# Mutating a minibinder against a Cytobacillus head-tail adaptor protein

The target was the head-tail adaptor protein from Cytobacillus, or possibly one domain of it.

Target sequence: MKKDKTGYIYTQVVLRDEEGNVITDDYGRPVMDYIPNIPFIIRSWQPYSPQMASDRYAIRVPEVNYRFFSDPDDRLDFKVRFSFRGNDYRIEYPLKYERHYEILITELKK

Starting binder sequence: SREEIMREIAEAFEEFQRKQQEIKEDMEDYFKEYGLKNASDVMAVLSRGLSGNETEEQRAERLDLQSHLEYIMGKMQENLEDFVDFAEEKLAQL

Structure prediction before any mutation:
């Protein structure tokens, strides 16, 4: 059984009607949506905690509850939102090493 | 058929070995880039935090190495799990 490892970075997209026309607001400005769009690979997803981050890296990330590793990817940066396995997350602290990233995140509950 | 299933498992095992070798080579390239020539050099860096005599640059180097080794071990573990899961699924078809 293969585990799904794909995350999707949220990006803004222009909303369009069924005919493909740009939907505009009352001022004629395009209405934007913010959707999980750009795929990337998530590795070694694990629970994490603010205390683990403090103990290991001496950083304060009070909302962190997971950590994963990735290849270097400029799109994975502070406060970027992504979707993974049906849940939404936000990057709280990207530890950017030359040959990999270690990324501390929080789940966005609704 | 039994023969097809065993062949598929054998092919998956070869792919698993190829991927493990790639991960090992990537790790060795990382060690070369950072001047770590053998296991003793790696252990010396990892052990440095026990003495309390690290500079901030030395601490950053140790944490980088520690993080990268976790990343590498995680990739190897994922590759192994993928092969084992595939093999178990195929064997259940017998």
């Amino acid at each position: 059984m293969k585990k799904d490892k794909t995350g999707y970075i949220y990006t803004q997209v222009v909303l369009r009607d069924e005919e493909g026309n740009v939907i505009t607001d009352d001022y004629g400005r395009p209405v934007m949506d913010y959707i999980p769009n750009i795929p990337f690979i998530i590795r070694s997803w694990q629970p994490y905690s603010p205390q683990m981050a403090s103990d290991r890296y001496a950083i304060r990330v009070p909302e962190v509850n997971y950590r994963f590793f990735s290849d270097p990817d400029d799109r994975l940066d502070f406060k970027v939102r992504f979707s993974f396995r049906g849940n939404d997350y936000r990057i709280e602290y990207p530890l950017k090493y030359e040959r990999h990233y270690e990324i501390l995140i929080t789940e966005l509950k609704k | 058929s039994r023969e097809e299933i065993m062949r598929e498992i054998a092919e998956a095992f070869e792919e698993f070995q190829r991927k493990q070798q790639e991960i090992k080579e990537d790790m060795e390239d990382y060690f070369k880039e950072y001047g770590l020539k053998n296991a003793s050099d790696v252990m010396a860096v990892l052990s440095r935090g026990l003495s309390g005599n690290e500079t901030e640059e030395q601490r950053a180097e140790r944490l980088d190495l520690q993080s990268h080794l976790e990343y590498i071990m995680g990739k190897m573990q994922e590759n192994l799990e993928d092969f084992v899961d595939f093999a178990e699924e195929k064997l259940a078809q017998l």

All structures and binding effects described here were computed, not measured.

1. Here's the takeaway for D64E and Y71M, both in binder helix 3: predicted binding held steady. Glu64 rested against the target's Tyr97, as aspartate had. Met71 still touched the target's Phe69 and His100 but lacked tyrosine's hydrogen bond to the target's Asp71, which suggested that this bond was dispensable. The starting design was kept.

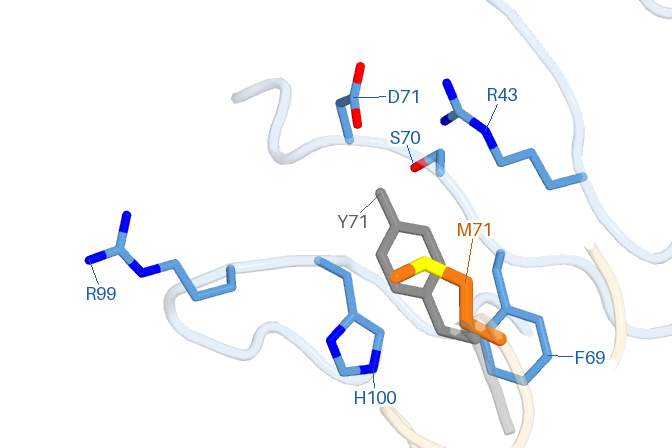
Y71M is shown near the target's Phe69, Asp71 and His100, with the old side chain gray, the new one orange and target residues blue. The close-ups each come from a single predicted structure, whose polar contacts are dashed; the text counts only contacts that most of the models share.

2. The variant with Y30W in helix 1 and Q66I in helix 3 was predicted to bind less strongly than the starting design. Trp30 lay against the target's Arg99 just as tyrosine had, and Ile66, like glutamine, only grazed the target's Arg56. These contacts did not explain the decline, and both mutations were dropped.

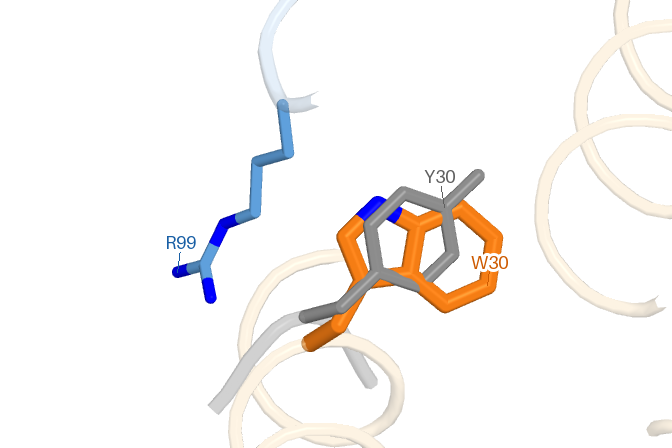
Y30W is shown beside the target's Arg99.

3. Under D64E and H68F, both in helix 3, the interface was predicted to become stronger. Glu64 again met the target's Tyr97. Phe68 kept histidine's packing against the target's loop residues Arg99 and His100, and now hydrogen-bonded to His100 through the backbone. A less polar ring may have suited this loop, although the effects of the mutations were not separated. This variant became the best design so far.

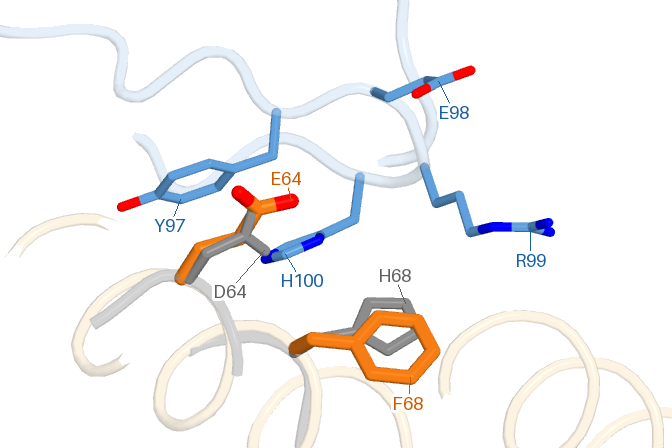
H68F and D64E are shown with the target's Tyr97, Glu98, Arg99 and His100.

4. For D26E and E33D in helix 1, together with Y71F in helix 3, the takeaway was that predicted binding improved. Position 26 still only brushed the target's Arg99. The shorter Asp33 kept the salt bridge to Arg99 while escaping the like charge of the target's Glu98. Phe71 gave up the hydrogen bond to the target's Asp71 but added Ser70 to its packing against Arg43, Phe69 and His100. Less repulsion and a better-seated ring could both have helped. All three mutations were carried forward.

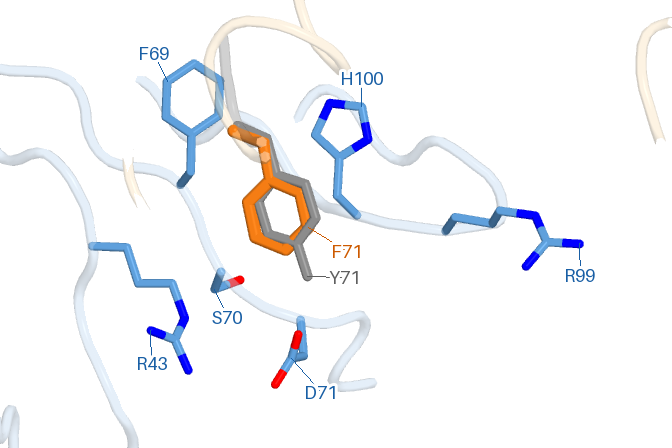
Y71F is shown among the target's Arg43, Phe69, Ser70, Asp71 and His100.

5. It seemed from the prediction that the E64F variant would bind far less strongly than the best design so far. The new ring on helix 3 kept contact with the target's Tyr97 and also reached His100. The contacts showed no clear cause for the loss, though a bulky ring may have crowded this loop. Glu64 stayed.

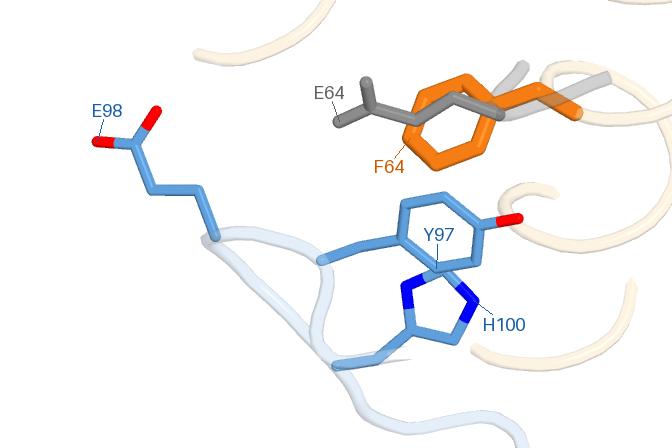
E64F is shown next to the target's Tyr97, Glu98 and His100.

6. Under E26T, in helix 1, the modelled interface became weaker. Glutamate had only skimmed the target's Arg99, and threonine made no lasting contact at all. Elsewhere, the binder's Lys75 formed a salt bridge with the target's Asp71 but came close to the like-charged Arg43. An acid at position 26 may have helped by offsetting the nearby arginines, even without a firm bond. Glu26 was retained.

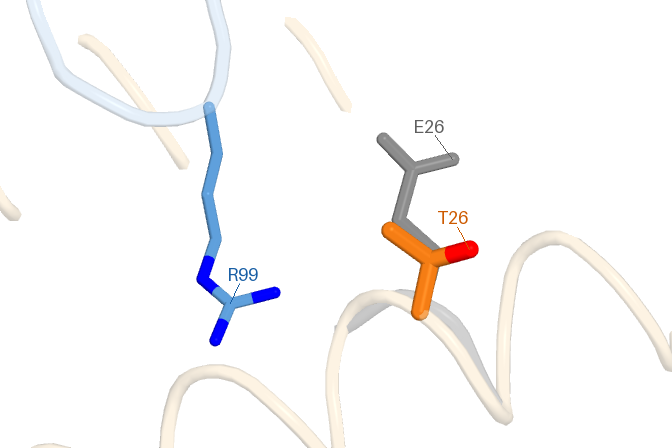
E26T is shown with the target's Arg99.

7. Here's the takeaway for Q66D, F68Q and G74Y, all in helix 3: predicted binding deteriorated sharply. Asp66 formed a salt bridge with the target's Arg56, but the binder's Glu70 lost its own, so one acid seemed merely to displace another. Gln68 still touched and hydrogen-bonded to the target's His100, though without an aromatic ring. Tyr74 pressed against the target's Arg43 and Ser44, where glycine had hardly made contact, and the binder's Glu78 lost its hydrogen bond to the Ser44 backbone. Added bulk may have pushed the helix out of place. None of the mutations was kept.

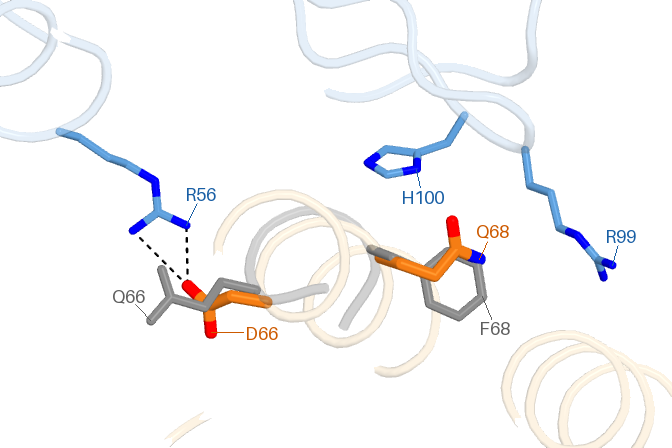
F68Q and Q66D are shown with the target's Arg56, Arg99 and His100.

8. The variant with Y30F in helix 1 and E70D and F71Y in helix 3 was expected to bind much less strongly than the best design so far. Phe30 preserved the contact with the target's Arg99. Asp70 kept the salt bridge to the target's Arg56 but lost the one to Arg67, probably for lack of reach. Tyr71 regained its hydrogen bond to the target's Asp71 while losing contact with Arg43 and Ser70. Either helix 3 mutation could have been costly, and the variant was set aside.

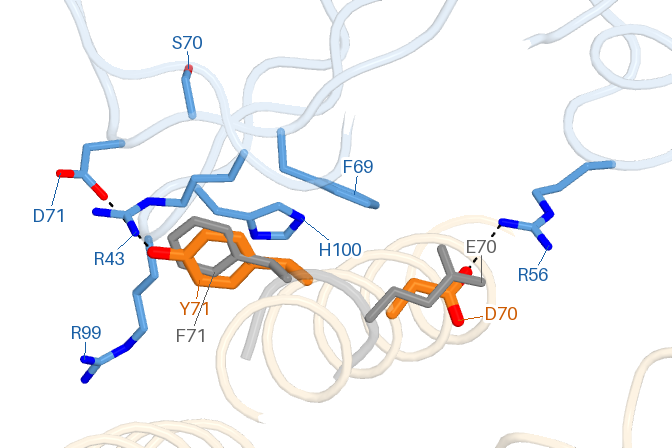
F71Y and E70D are shown with the target's Arg43, Arg56, Phe69, Ser70 and Asp71.

9. Under E64V and F71A, both in helix 3, the interface was predicted to become far weaker. The binder could not be placed reliably, so the new contacts were unknown. Glu64 had lain against the target's Tyr97, and Phe71 against Arg43, Phe69, Ser70 and His100. Shrinking that ring to a methyl group plausibly left a gap, although valine may also have contributed. Both mutations were discarded.

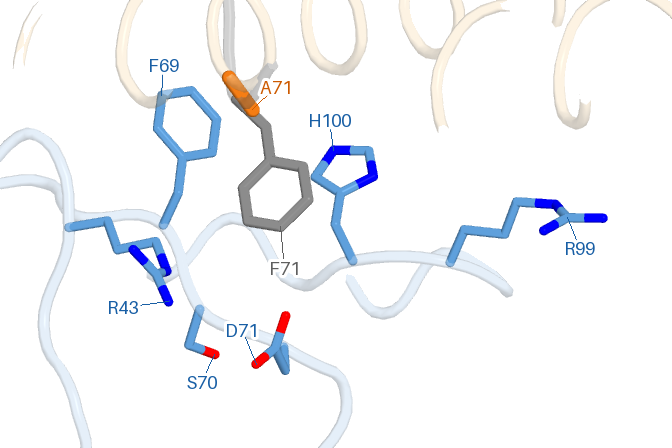
F71A is shown near the target's Arg43, Phe69, Ser70 and His100, with the variant laid onto the earlier design's pose.

10. The takeaway for F68L, in helix 3, was that computed binding deteriorated. Leucine still touched the target's His100, but the backbone hydrogen bond to that residue disappeared. Hydrophobicity alone was apparently not enough, and a flat ring may have settled better against the loop. Phe68 remained.

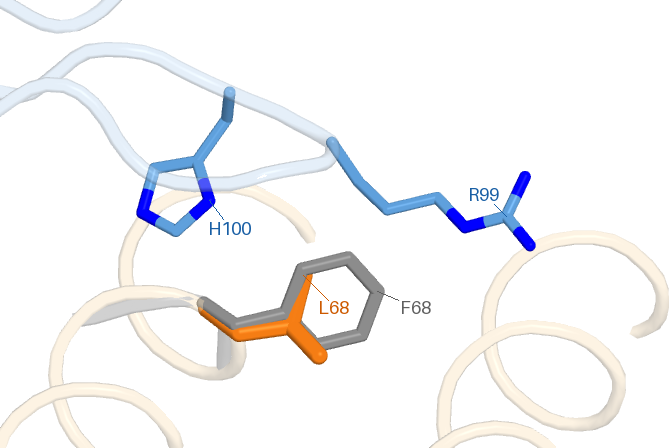
F68L is shown beside the target's Arg99 and His100.

11. In the model, the variant with Y34H in helix 1 and E78V in helix 3 seemed to bind far less strongly than the best design so far. Position 34 made only glancing contact with the target's Glu98, before and after. Glu78 had formed salt bridges with the target's Lys5 and Arg43 and a hydrogen bond to the Ser44 backbone, whereas valine merely leaned on Lys5. The binder's Phe71 also lost touch with Arg43. Removing an acid from this basic patch was the likelier cause, and the variant was dropped.

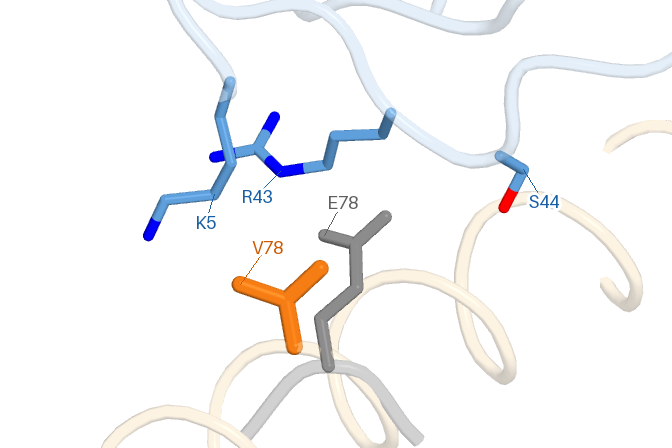
E78V is shown with the target's Lys5, Arg43 and Ser44.

12. Under R59H and E78Q, both in helix 3, the computed interface became weaker. His59 lost arginine's hydrogen bond to the backbone of the target's Arg56. Gln78 touched the target's Lys5 and hydrogen-bonded to Arg43, but being neutral it could not form glutamate's salt bridges. The milder decline than with valine hinted that polarity partly substituted for charge, though the accompanying mutations differed. Neither mutation was adopted.

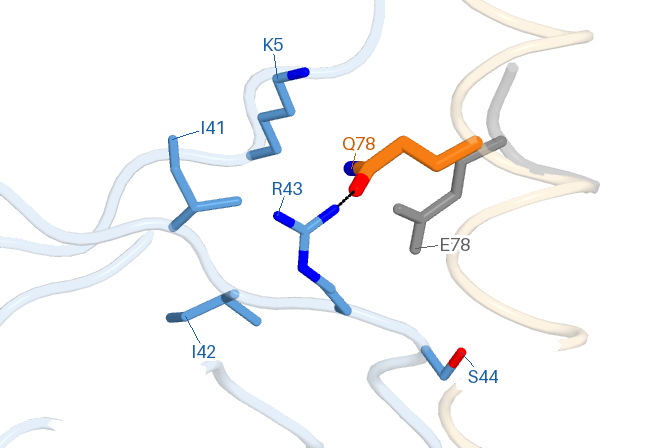
E78Q is shown with the target's Lys5, Ile41, Ile42, Arg43 and Ser44.

13. Here's the takeaway for K75R, in helix 3: predicted binding was about unchanged. Arginine lay against the target's Arg43, as lysine had, with the like charges close together. Exchanging one long, positive side chain for another presumably preserved the balance of packing and repulsion. Lys75 was left in place.

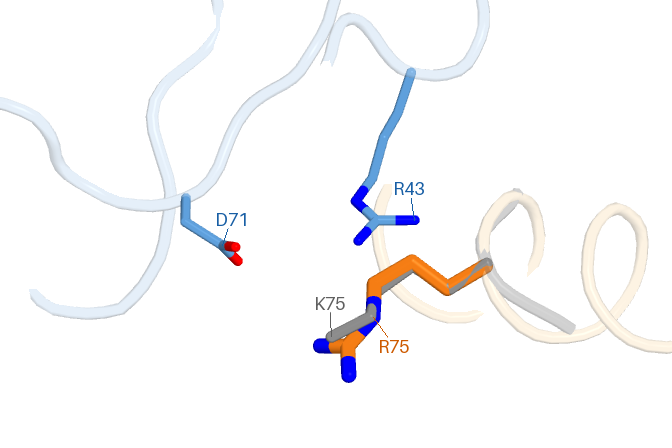
K75R is shown near the target's Arg43 and Asp71.

14. The variant with R59E and E64A, both in helix 3, was predicted to bind about as strongly as the best design so far. Glu59 lost the hydrogen bond to the backbone of the target's Arg56 and found no stable partner. Ala64 still reached the target's Tyr97, and the binder's Tyr34 gained a hydrogen bond to the target's Glu98. Unless opposing effects cancelled, neither Arg59 nor the charge at position 64 was essential. The variant was not carried forward.

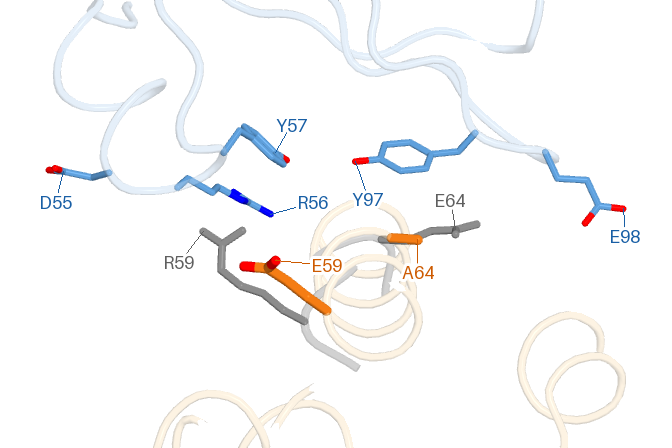
E64A and R59E are shown with the target's Arg56, Tyr57, Tyr97 and Glu98.

15. Under E64D and F71Y, which restored two starting residues in helix 3, the interface was expected to become weaker. Asp64 maintained contact with the target's Tyr97. Tyr71 again traded packing against the target's Arg43 and Ser70 for a hydrogen bond to Asp71. Accommodating the hydroxyl may have drawn the ring from a better position, though this mutation was not tested alone. Glu64 and Phe71 stayed.

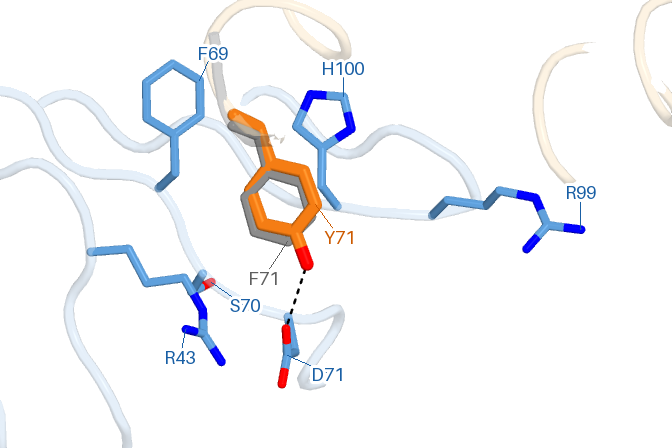
F71Y is shown among the target's Arg43, Phe69, Ser70, Asp71 and His100.

16. For K75L, in helix 3, the takeaway was that predicted binding improved. Leucine packed against the target's Arg43 as lysine had, but without a positive charge, and the binder's Glu26 gained a salt bridge to that arginine. The binder's Leu63 and Gln66 also settled against the target's Arg56, while Tyr30, Arg59 and Glu70 lost contacts with the target's Arg99, Arg56 and Phe69, respectively. Since arginine at position 75 had brought no gain, relief of repulsion was a plausible explanation. This variant became the best design so far.

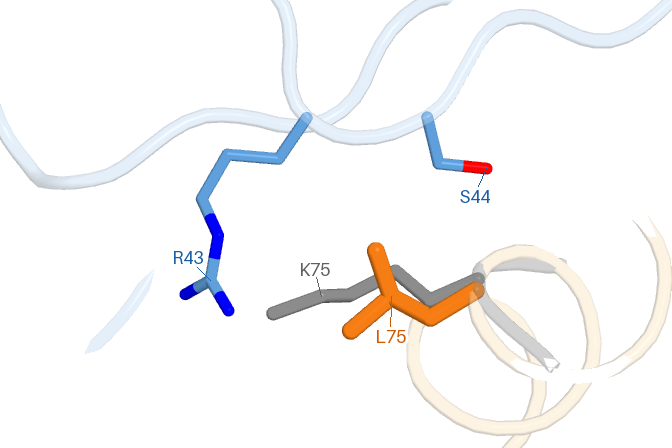
K75L is shown with the target's Arg43 and Ser44, with the old binder laid onto the new pose.

17. It seemed that the variant with E26Y in helix 1 and F71N and E78S in helix 3 would, by prediction, bind far less strongly than the best design so far. No dependable bound arrangement emerged. The mutations removed the acid paired with the target's Arg43, the ring lying against Phe69 and His100, and the glutamate hydrogen-bonded to Ser44 and the Trp45 backbone. Any of these losses could have mattered, and none of the mutations was kept.

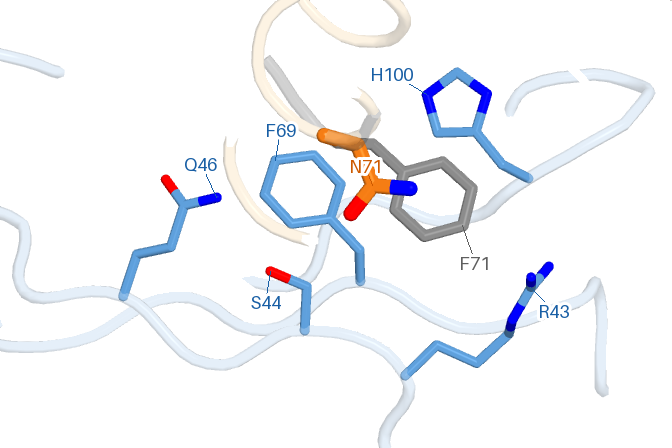
F71N is shown near the target's Arg43, Ser44, Gln46, Phe69 and His100, with the variant laid onto the earlier design's pose.

The best design overall was variant 16, which carried D26E, E33D, D64E, H68F, Y71F and K75L. It was predicted to bind far more strongly than the starting design, with a confidently modelled interface.

Final binder sequence: SREEIMREIAEAFEEFQRKQQEIKEEMEDYFKDYGLKNASDVMAVLSRGLSGNETEEQRAERLELQSFLEFIMGLMQENLEDFVDFAEEKLAQL

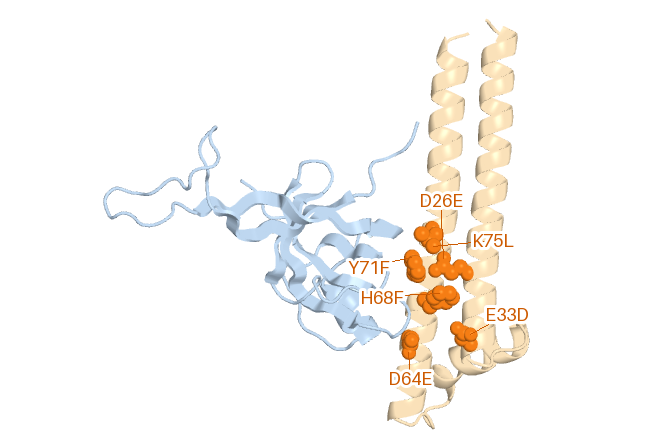
The whole final complex is shown with the target pale blue, the binder pale orange and the side chains that differ from the start as orange spheres.

The predictions favored a binder whose helix 3 carried most of the interface, with a nonpolar center. Phenylalanine suited position 68, against the target's His100, and position 71, against Arg43, Ser44, Phe69 and His100. Leucine suited position 75, beside Arg43. The binder's Ser67, never varied, hydrogen-bonded to the target's His100 and Glu102.

Around that center, the predictions favored acidic residues facing a largely basic surface. The binder's Glu26 paired with the target's Arg43, Asp33 with Arg99, and Glu70 with Arg56 and Arg67, while Glu78 hydrogen-bonded to Ser44 and the Trp45 backbone. Several of these preferences rested on combined mutations and were therefore less certain.

The predictions argued against a positive charge at position 75, a bulky ring at 64, a nonaromatic residue at 68, and a small side chain or added hydroxyl at 71. Variants that shortened Glu70 or removed the charge at 26 or 78 also fared worse. New contacts alone were a poor guide, because several variants gained them while their predicted binding fell.